# A nanobody against the archaeal protein C4K48_12095

A glutamate sits in a loop of the archaeal UPF0201 protein C4K48_12095, and our starting nanobody surrounds it with a tyrosine, a phenylalanine, an isoleucine and two arginines. The rest of the site spreads over the target's strands and nearby loops.

Target sequence: MEITIRCPVHPTEDTERVKKAVETHLGDIPLGIVKHDQILEMTSTDTDRDRLSLVKQAIHEKRILAAVRTRLLKNFNDLEYTTSIHLDKQAAFVGKFRLIDNDDENPPLGSIEIHLLFTSVPLFREFLDWFCPRTKDGKVIS

Starting nanobody: QVQLQESGGGLVQAGGSLRLSCAASGSDFRILFMGWYRQAPGKQREFVAISGVLSPRYAGSVKGRFTISRDNAKNTVYLQMNSLEPEDTAVYYCNVLLSFGRYWGQGTQVTVSA

Co-folded model of the target and the binder:
């Protein structure tokens, strides 16, 4: 699998502050900077799902496993095996974890983007069961 | 908004080659993935290839014959199609994924004659 983290840095934003926002949820990961027209972009790509261990922990602590699982399934393209979730960058500035789970929400300064590319559907299901397992009565069942 | 310009389709004999191109243009866009799909008459649109960040992924039917590549400086994706077969005859569609949106090209016809 490929895990790509992206977060835009708009010209009005402080690069170090945006870096700290990403690190709030993802920890100390190698972040490269790429320029797209007027916007810088912080990015990191890896194949190790443990890159998402802190996000997995936050999802469990916030009791939003079902919402995250539903979003990943909703965004899943079953031809190319891609999916994504977006985290609120503004919430991350103040140390808060917020999933962007509204199709109409498109933050003008962007978000912390987590993009996933799988080689097969079984690998996607295995990831779901690890990252956001199903629950019954508030307890993990898978 | 992104606009896609596809080129390189045409008529070719079986065993021949074609190179498709798709250039993405517009303002304020950041392309994550670029790829190709195809649709033959009377069939569903099918996946051909995707240019991942680290490595490409191919449909089984084209693996070893087709090569996807991209030029990030030009926001352009290429599909090199070798050893073409009549079964490769289809309209080929460019596809790009942005942060919150997916965009499709208008398609380019590829016809492989026996």
């Amino acid at each position: 699998m490929e895990i790509t983290i992206r977060c835009p840095v708009h010209p009005t934003e402080d690069t170090e502050r945006v870096k700290k926002a990403v690190e709030t949820h993802l920890g100390d990961i190698p972040l490269g900077i790429v320029k797209h027209d007027q916007i810088l972009e912080m990015t990191s790509t890896d194949t190790d799902r443990d890159r998402l261990s802190l996000v997995k922990q936050a999802i469990h602590e916030k009791r939003i496993l079902a919402a995250v699982r539903t979003r990943l399934l909703k965004n899943f393209n079953d031809l190319e095996y891609t999916t994504s979730i977006h985290l609120d960058k503004q919430a991350a500035f103040v140390g808060k974890f917020r999933l962007i789970d509204n199709d109409d929400e498109n933050p003008p300064l962007g978000s912390i983007e987590i993009h996933l590319l799988f080689t097969s559907v079984p690998l996607f299901r295995e990831f779901l069961d690890w990252f956001c397992p199903r629950t019954k009565d508030g307890k993990v069942i898978s | 908004q992104v606009q896609l310009q596809e080129s390189g389709g045409g008529l070719v004999q079986a065993g021949g080659s074609l190179r498709l191109s798709c250039a993405a243009s517009g303002s304020d866009f950041r392309i994550l993935f670029m790829g190709w799909y195809r649709q033959a008459p009377g069939k569903q649109r099918e996946f051909v290839a995707i240019s991942g960040v680290l490595s490409p992924r191919y449909a089984g039917s084209v693996k070893g014959r087709f090569t996807i590549s991209r030029d990030n400086a030009k926001n352009t994706v290429y599909l090199q199609m070798n050893s073409l077969e009549p079964e490769d005859t289809a309209v080929y569609y460019c596809n790009v994924l942005l942060s919150f949106g997916r965009y499709w090209g208008q398609g380019t016809q590829v016809t492989v004659s026996a």

Every structure and outcome here comes from computation, and none has been tested at the bench. Each mutant is built on the working design, the best so far, and compared with it. Numbering runs sequentially along each chain, with no antibody scheme. That glutamate is target E80.

## CDR3 and CDR2

Predicted binding deteriorates sharply after F100P/R102I. In the starting binder's CDR3, F100 lies against target H86, N106 and P107, while R102 forms a salt bridge with target E80. The mutant gives up both the ring and the charge, and it has no reliable pose to show which matters more.

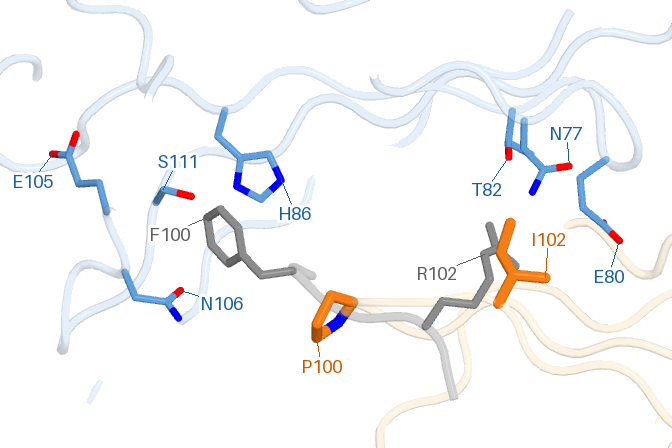
F100P/R102I near target E80, H86 and N106, with old side chains gray, new ones orange and target residues blue. In every panel, a dashed line is a polar contact in that particular model; a bond that most other predictions lack is treated as absent in the text.

V53N/L54V is neither a gain nor a loss in modelled binding. Both CDR2 positions keep their backbone hydrogen bonds to target E2, and the asparagine adds one to target T4, though a few CDR1 and CDR3 contacts slip. Backbone bonding may explain why these side chains can change. Ties leave the working design as it is.

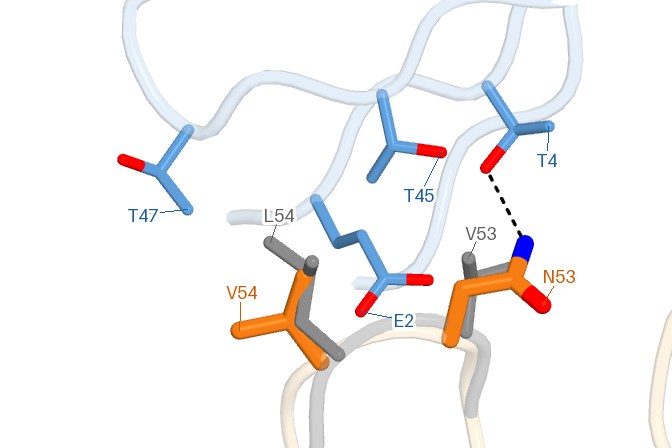
V53N/L54V beside target E2, T4 and T45.

The L54Y/R102H pair greatly reduces predicted affinity. The tyrosine keeps the leucine's contacts, reaches target T47 and hydrogen-bonds to the backbone of target T45. But the shorter, mostly uncharged histidine only grazes target E80, and binder R30 loses several contacts. The missing E80 salt bridge is a plausible cause.

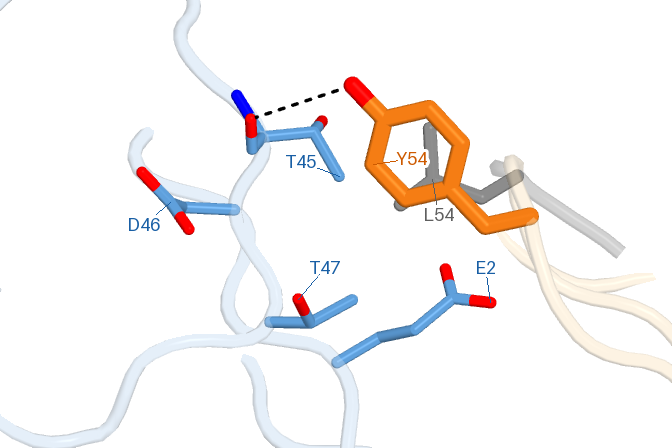
L54Y with target E2, T45 and T47.

## CDR1 and its neighbours

With D28R/P56T, predicted affinity rises, and this becomes the working design. Binder D28 hardly meets target D37 and I39, whereas the arginine rests on I39. Removing a negative charge near D37 may help. CDR1 also gains contacts with target H36, I39 and H115, while binder R30 loses its salt bridge to target E113 and moves clear of the like-charged target R6. Position 56 in CDR2 has no steady contact before or after, but could affect loop shape, so neither mutation gets sole credit.

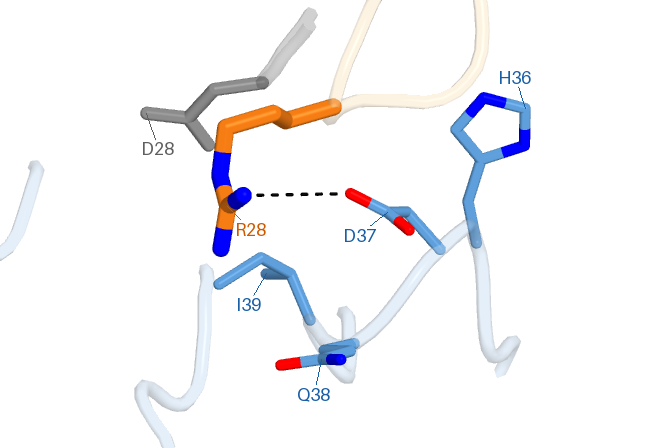
D28R next to target H36, D37 and I39.

F33V/L54F is a major setback for predicted binding. Binder F33 covers target T82, H115 and L117, a patch valine is probably too small to span, and the new phenylalanine adds bulk near target T45. The mutant finds no convincing pose, so both explanations are tentative.

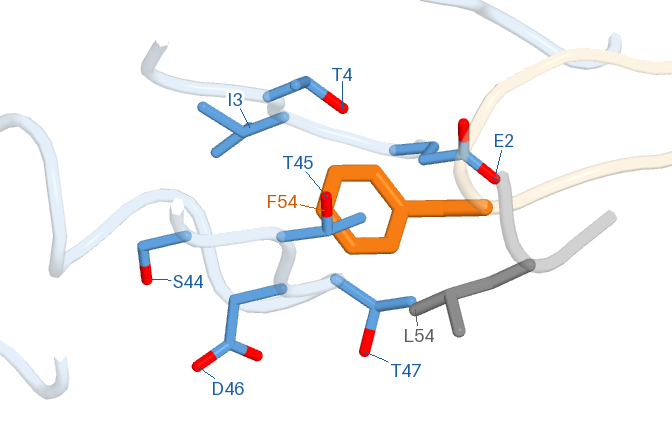
L54F near target E2 and T45, with the mutant laid onto the earlier design's pose.

By the model's reckoning, R28K/L32R is a much weaker binder. The lysine merely brushes target I39. Binder L32 lies across target T4, R6 and H115; an arginine there loses T4 and brings positive charge close to R6. It forms a salt bridge with target E41, but binder R30 loses its own, along with its backbone bond to R6. Repulsion and competition within CDR1 may both contribute.

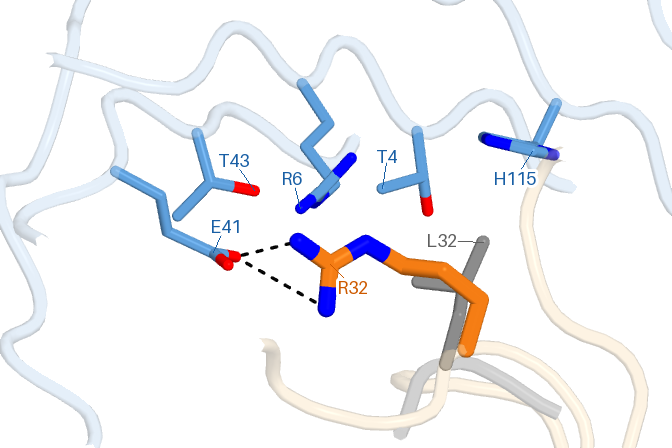
L32R among target T4, R6, E41 and H115.

Modelled binding worsens after L32S/I50V, which shrinks side chains in CDR1 and CDR2. Of the leucine's partners, serine keeps only target H115. Valine still meets target E80 but cannot reach L117 as the isoleucine does. Thinner nonpolar packing is a likely cost, and binder R30 again loses target E41.

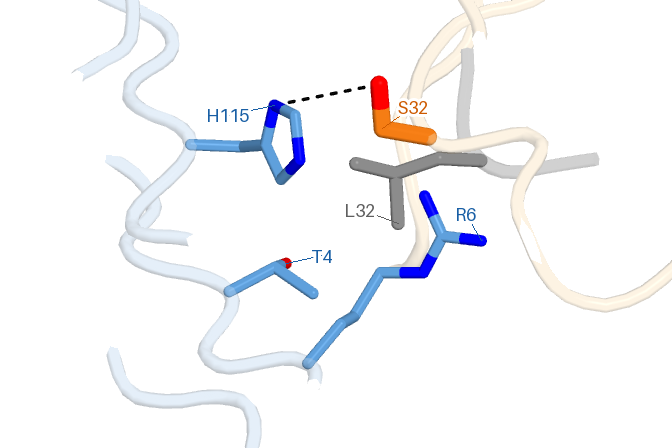
L32S facing target T4, R6 and H115.

In predicted binding, F29I/L97A is level with the working design and is set aside. Binder F29 leans on target P8 and I39, while isoleucine just skims target H36. In CDR3, L97 has only a glancing contact with target H115, and alanine has no steady one. Neither large side chain seems essential.

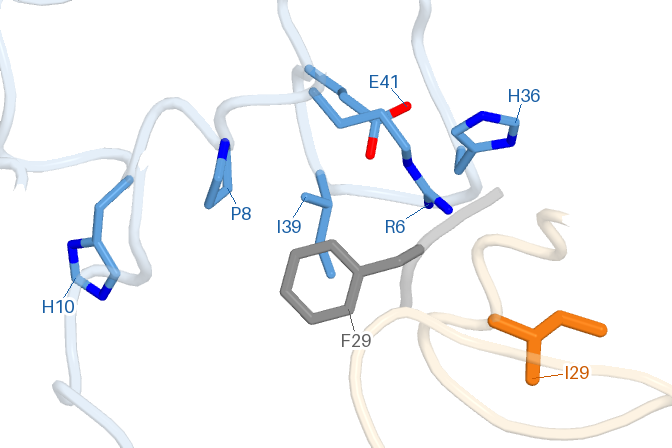
F29I near target P8, H36 and I39.

## The E80 loop and the strands beside it

The R57K/N95D pair sharply lowers predicted affinity. In CDR2, R57 hydrogen-bonds to the backbone of target L79 and E80. Lysine, lacking arginine's broad, forked tip, keeps the L79 bond but lets go of E80. At the base of CDR3, a neutral asparagine that scarcely meets E80 becomes an aspartate, putting like charges close together. Either change could weaken the hold on this loop.

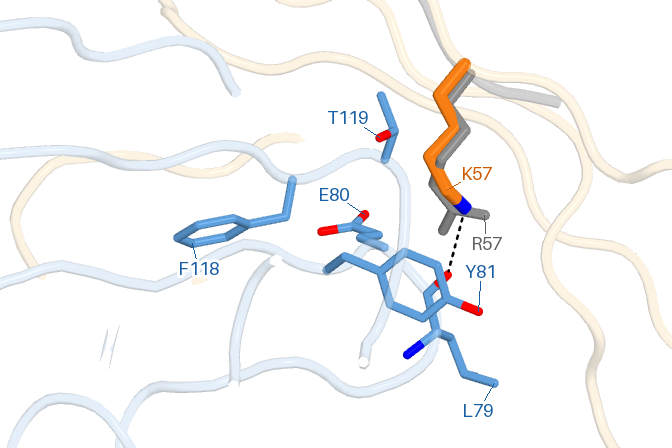
R57K alongside target L79, E80, Y81 and T119.

With L32T/R102L, modelled affinity falls steeply. Threonine stays against target T4 and H115 and trades packing against R6 for a hydrogen bond, while binder R30 loses target E41. Leucine at 102 cannot form the salt bridge to target E80, and a new hydrogen bond from binder N95 to E80 apparently does not compensate.

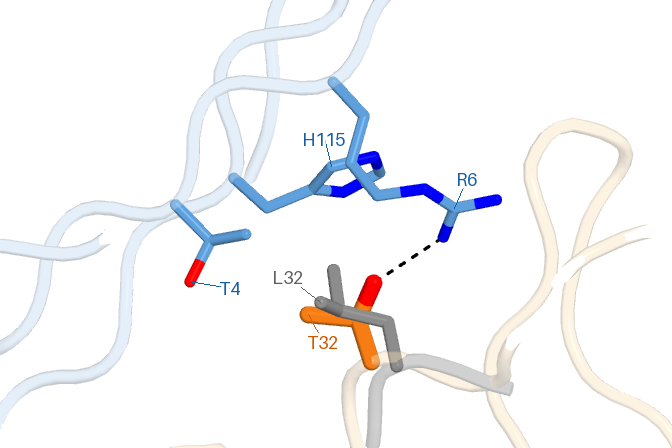
L32T with target T4, R6 and H115.

F33G/R102Q is a severe setback for predicted binding, and no trustworthy pose emerges. Glycine leaves no side chain to cover target T82, H115 and L117, and glutamine offers target E80 no countercharge. Each mutation removes a likely anchor.

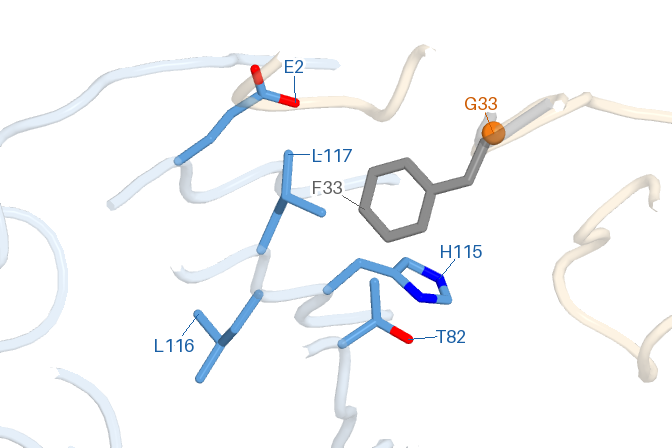
F33G by target T82, H115 and L117, with the mutant laid onto the earlier design's pose.

The model makes S27W/F33T a far weaker binder. Tryptophan lies against target H36, replacing the serine's backbone hydrogen bond. Threonine leaves the phenylalanine's patch of target T82, H115 and L117 and only grazes E80, while binder R30, L32 and F47 each lose contacts. Together with the valine and glycine mutants, this suggests position 33 needs bulk, though it never changes alone.

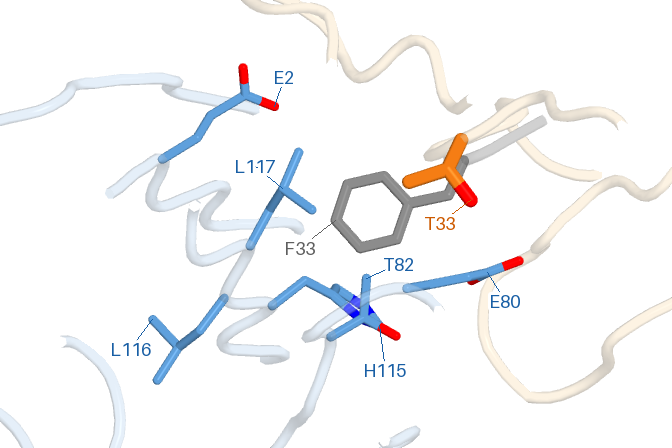
F33T with target E80, T82, H115 and L117.

## Around R6, E41 and E2

Predicted binding improves after R30S/L32I, and this becomes the working design. Binder R30 has a salt bridge to target E41 and a backbone bond to target R6. The small serine hydrogen-bonds to both through its backbone and side chain, and touches target H36. A compact, neutral residue may suit this mixed-charge spot better than arginine. Isoleucine at 32 gives up target T4 but keeps nonpolar bulk against R6 and H115. The gain belongs to the pair.

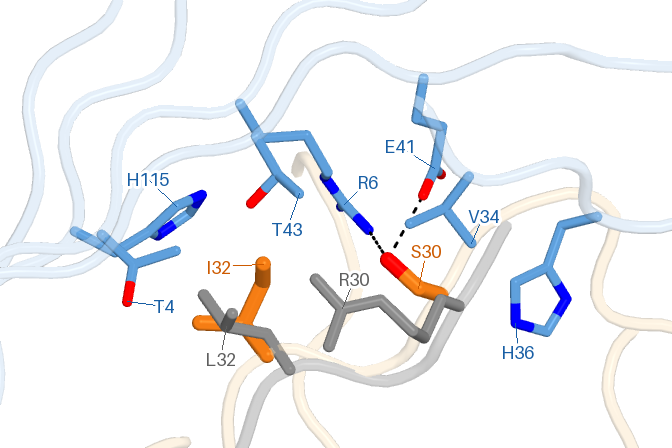
R30S/L32I among target R6, H36, E41 and H115.

S55T/R102K brings neither gain nor loss in modelled binding and is not kept. Threonine preserves the serine's hydrogen bonds to target E2 and adds packing against E2 and L117. Lysine loses a hydrogen bond that R102 now makes to target T82 but retains the E80 salt bridge, suggesting that charge is what counts.

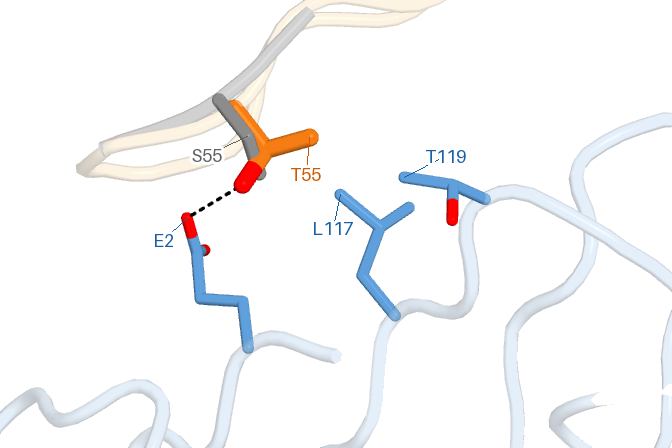
S55T beside target E2 and L117.

The F29G/S55T pair is neutral for predicted affinity. Glycine forfeits the ring's packing against target P8, I39 and E41, and binder S30 loses its backbone bond to target R6. Threonine again reaches target L117. It may offset a small loss, but the ring once more looks dispensable.

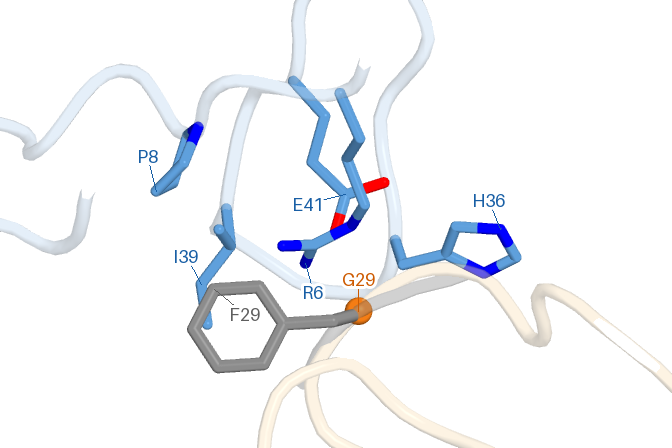
F29G near target P8, I39 and E41.

## The rim of the site

With V53N/F100T, computed affinity stays where it is. Asparagine keeps the valine's backbone bond to target E2 and adds a hydrogen bond to target T45. Threonine loses the ring's contacts with target H86, N106 and P107 at no apparent cost. The earlier F100P/R102I drop therefore more likely reflects the lost charge or proline's backbone constraint.

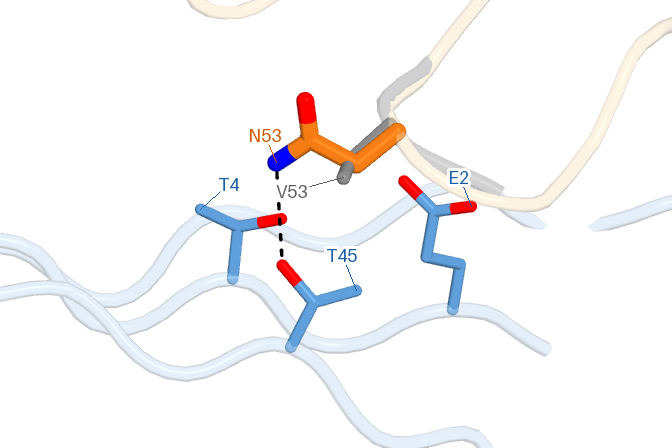
V53N with target E2, T4 and T45.

F29L/F100T is a neutral change for predicted binding. Leucine keeps only target E41 of the phenylalanine's partners, threonine again has no steady contact, and binder S99 loses a hydrogen bond to target R6. The contacts alone do not explain why so much can go.

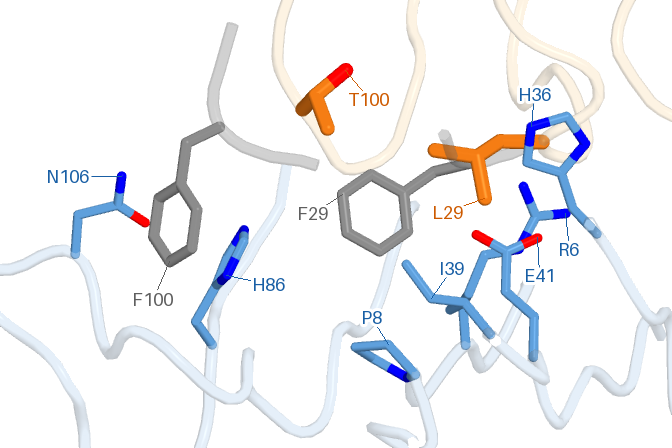
F29L/F100T with target P8, I39, E41, H86 and N106.

By the model's reckoning, S30G/R102K binds about as well as the working design and does not replace it. Glycine sheds the serine's side-chain bonds and its contact with target H36, yet keeps the backbone bonds to target R6 and E41. Lysine again holds the salt bridge to target E80. The backbone appears to do the main work at position 30.

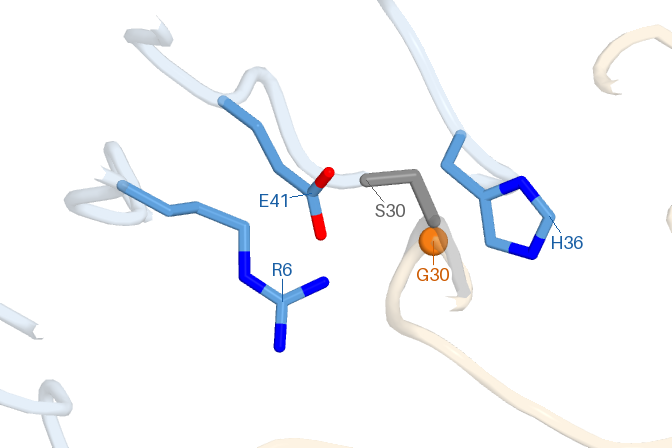
S30G facing target R6, H36 and E41.

## What the target asks of a binder

The best design overall carries D28R/R30S/L32I/P56T. It is predicted to bind better than the start, with a confidently modelled interface.

Final nanobody: QVQLQESGGGLVQAGGSLRLSCAASGSRFSIIFMGWYRQAPGKQREFVAISGVLSTRYAGSVKGRFTISRDNAKNTVYLQMNSLEPEDTAVYYCNVLLSFGRYWGQGTQVTVSA

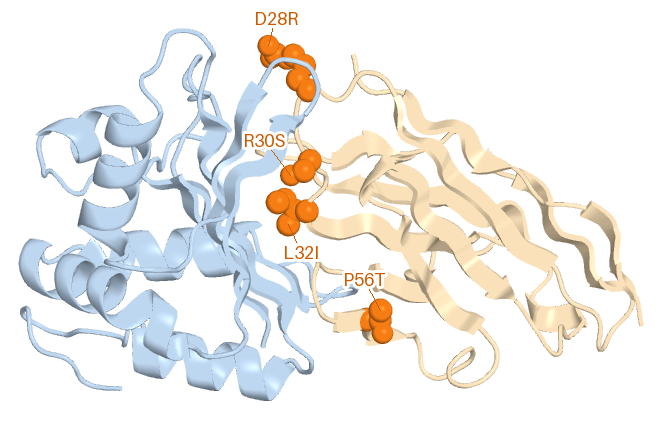
The final complex, with the target pale blue, the binder pale orange and side chains that differ from the start as orange spheres.

Because mutations come in pairs, the lessons for single positions are inferences. The predictions favor a long, positive side chain at binder 102, arginine or lysine, to meet target E80. They also favor keeping R57 on that loop's backbone, with binder Y37, F47 and I50 gathered around it. On the strands, they favor phenylalanine at binder 33 over target T82, H115 and L117, leucine or isoleucine at 32, and serine or glycine at 30, whose backbone bonds to target R6 and E41.

Binder positions 53 to 55 hold target E2 mainly through the backbone and accept modest changes. The rings at binder 29 and 100 appear optional. The predictions argue against an uncharged residue at 102, a small one at 33, and a polar or positive one at 32. Aspartate at 95, proline at 100 and aromatics at 54 also deserve caution, although each appears only alongside another suspect mutation.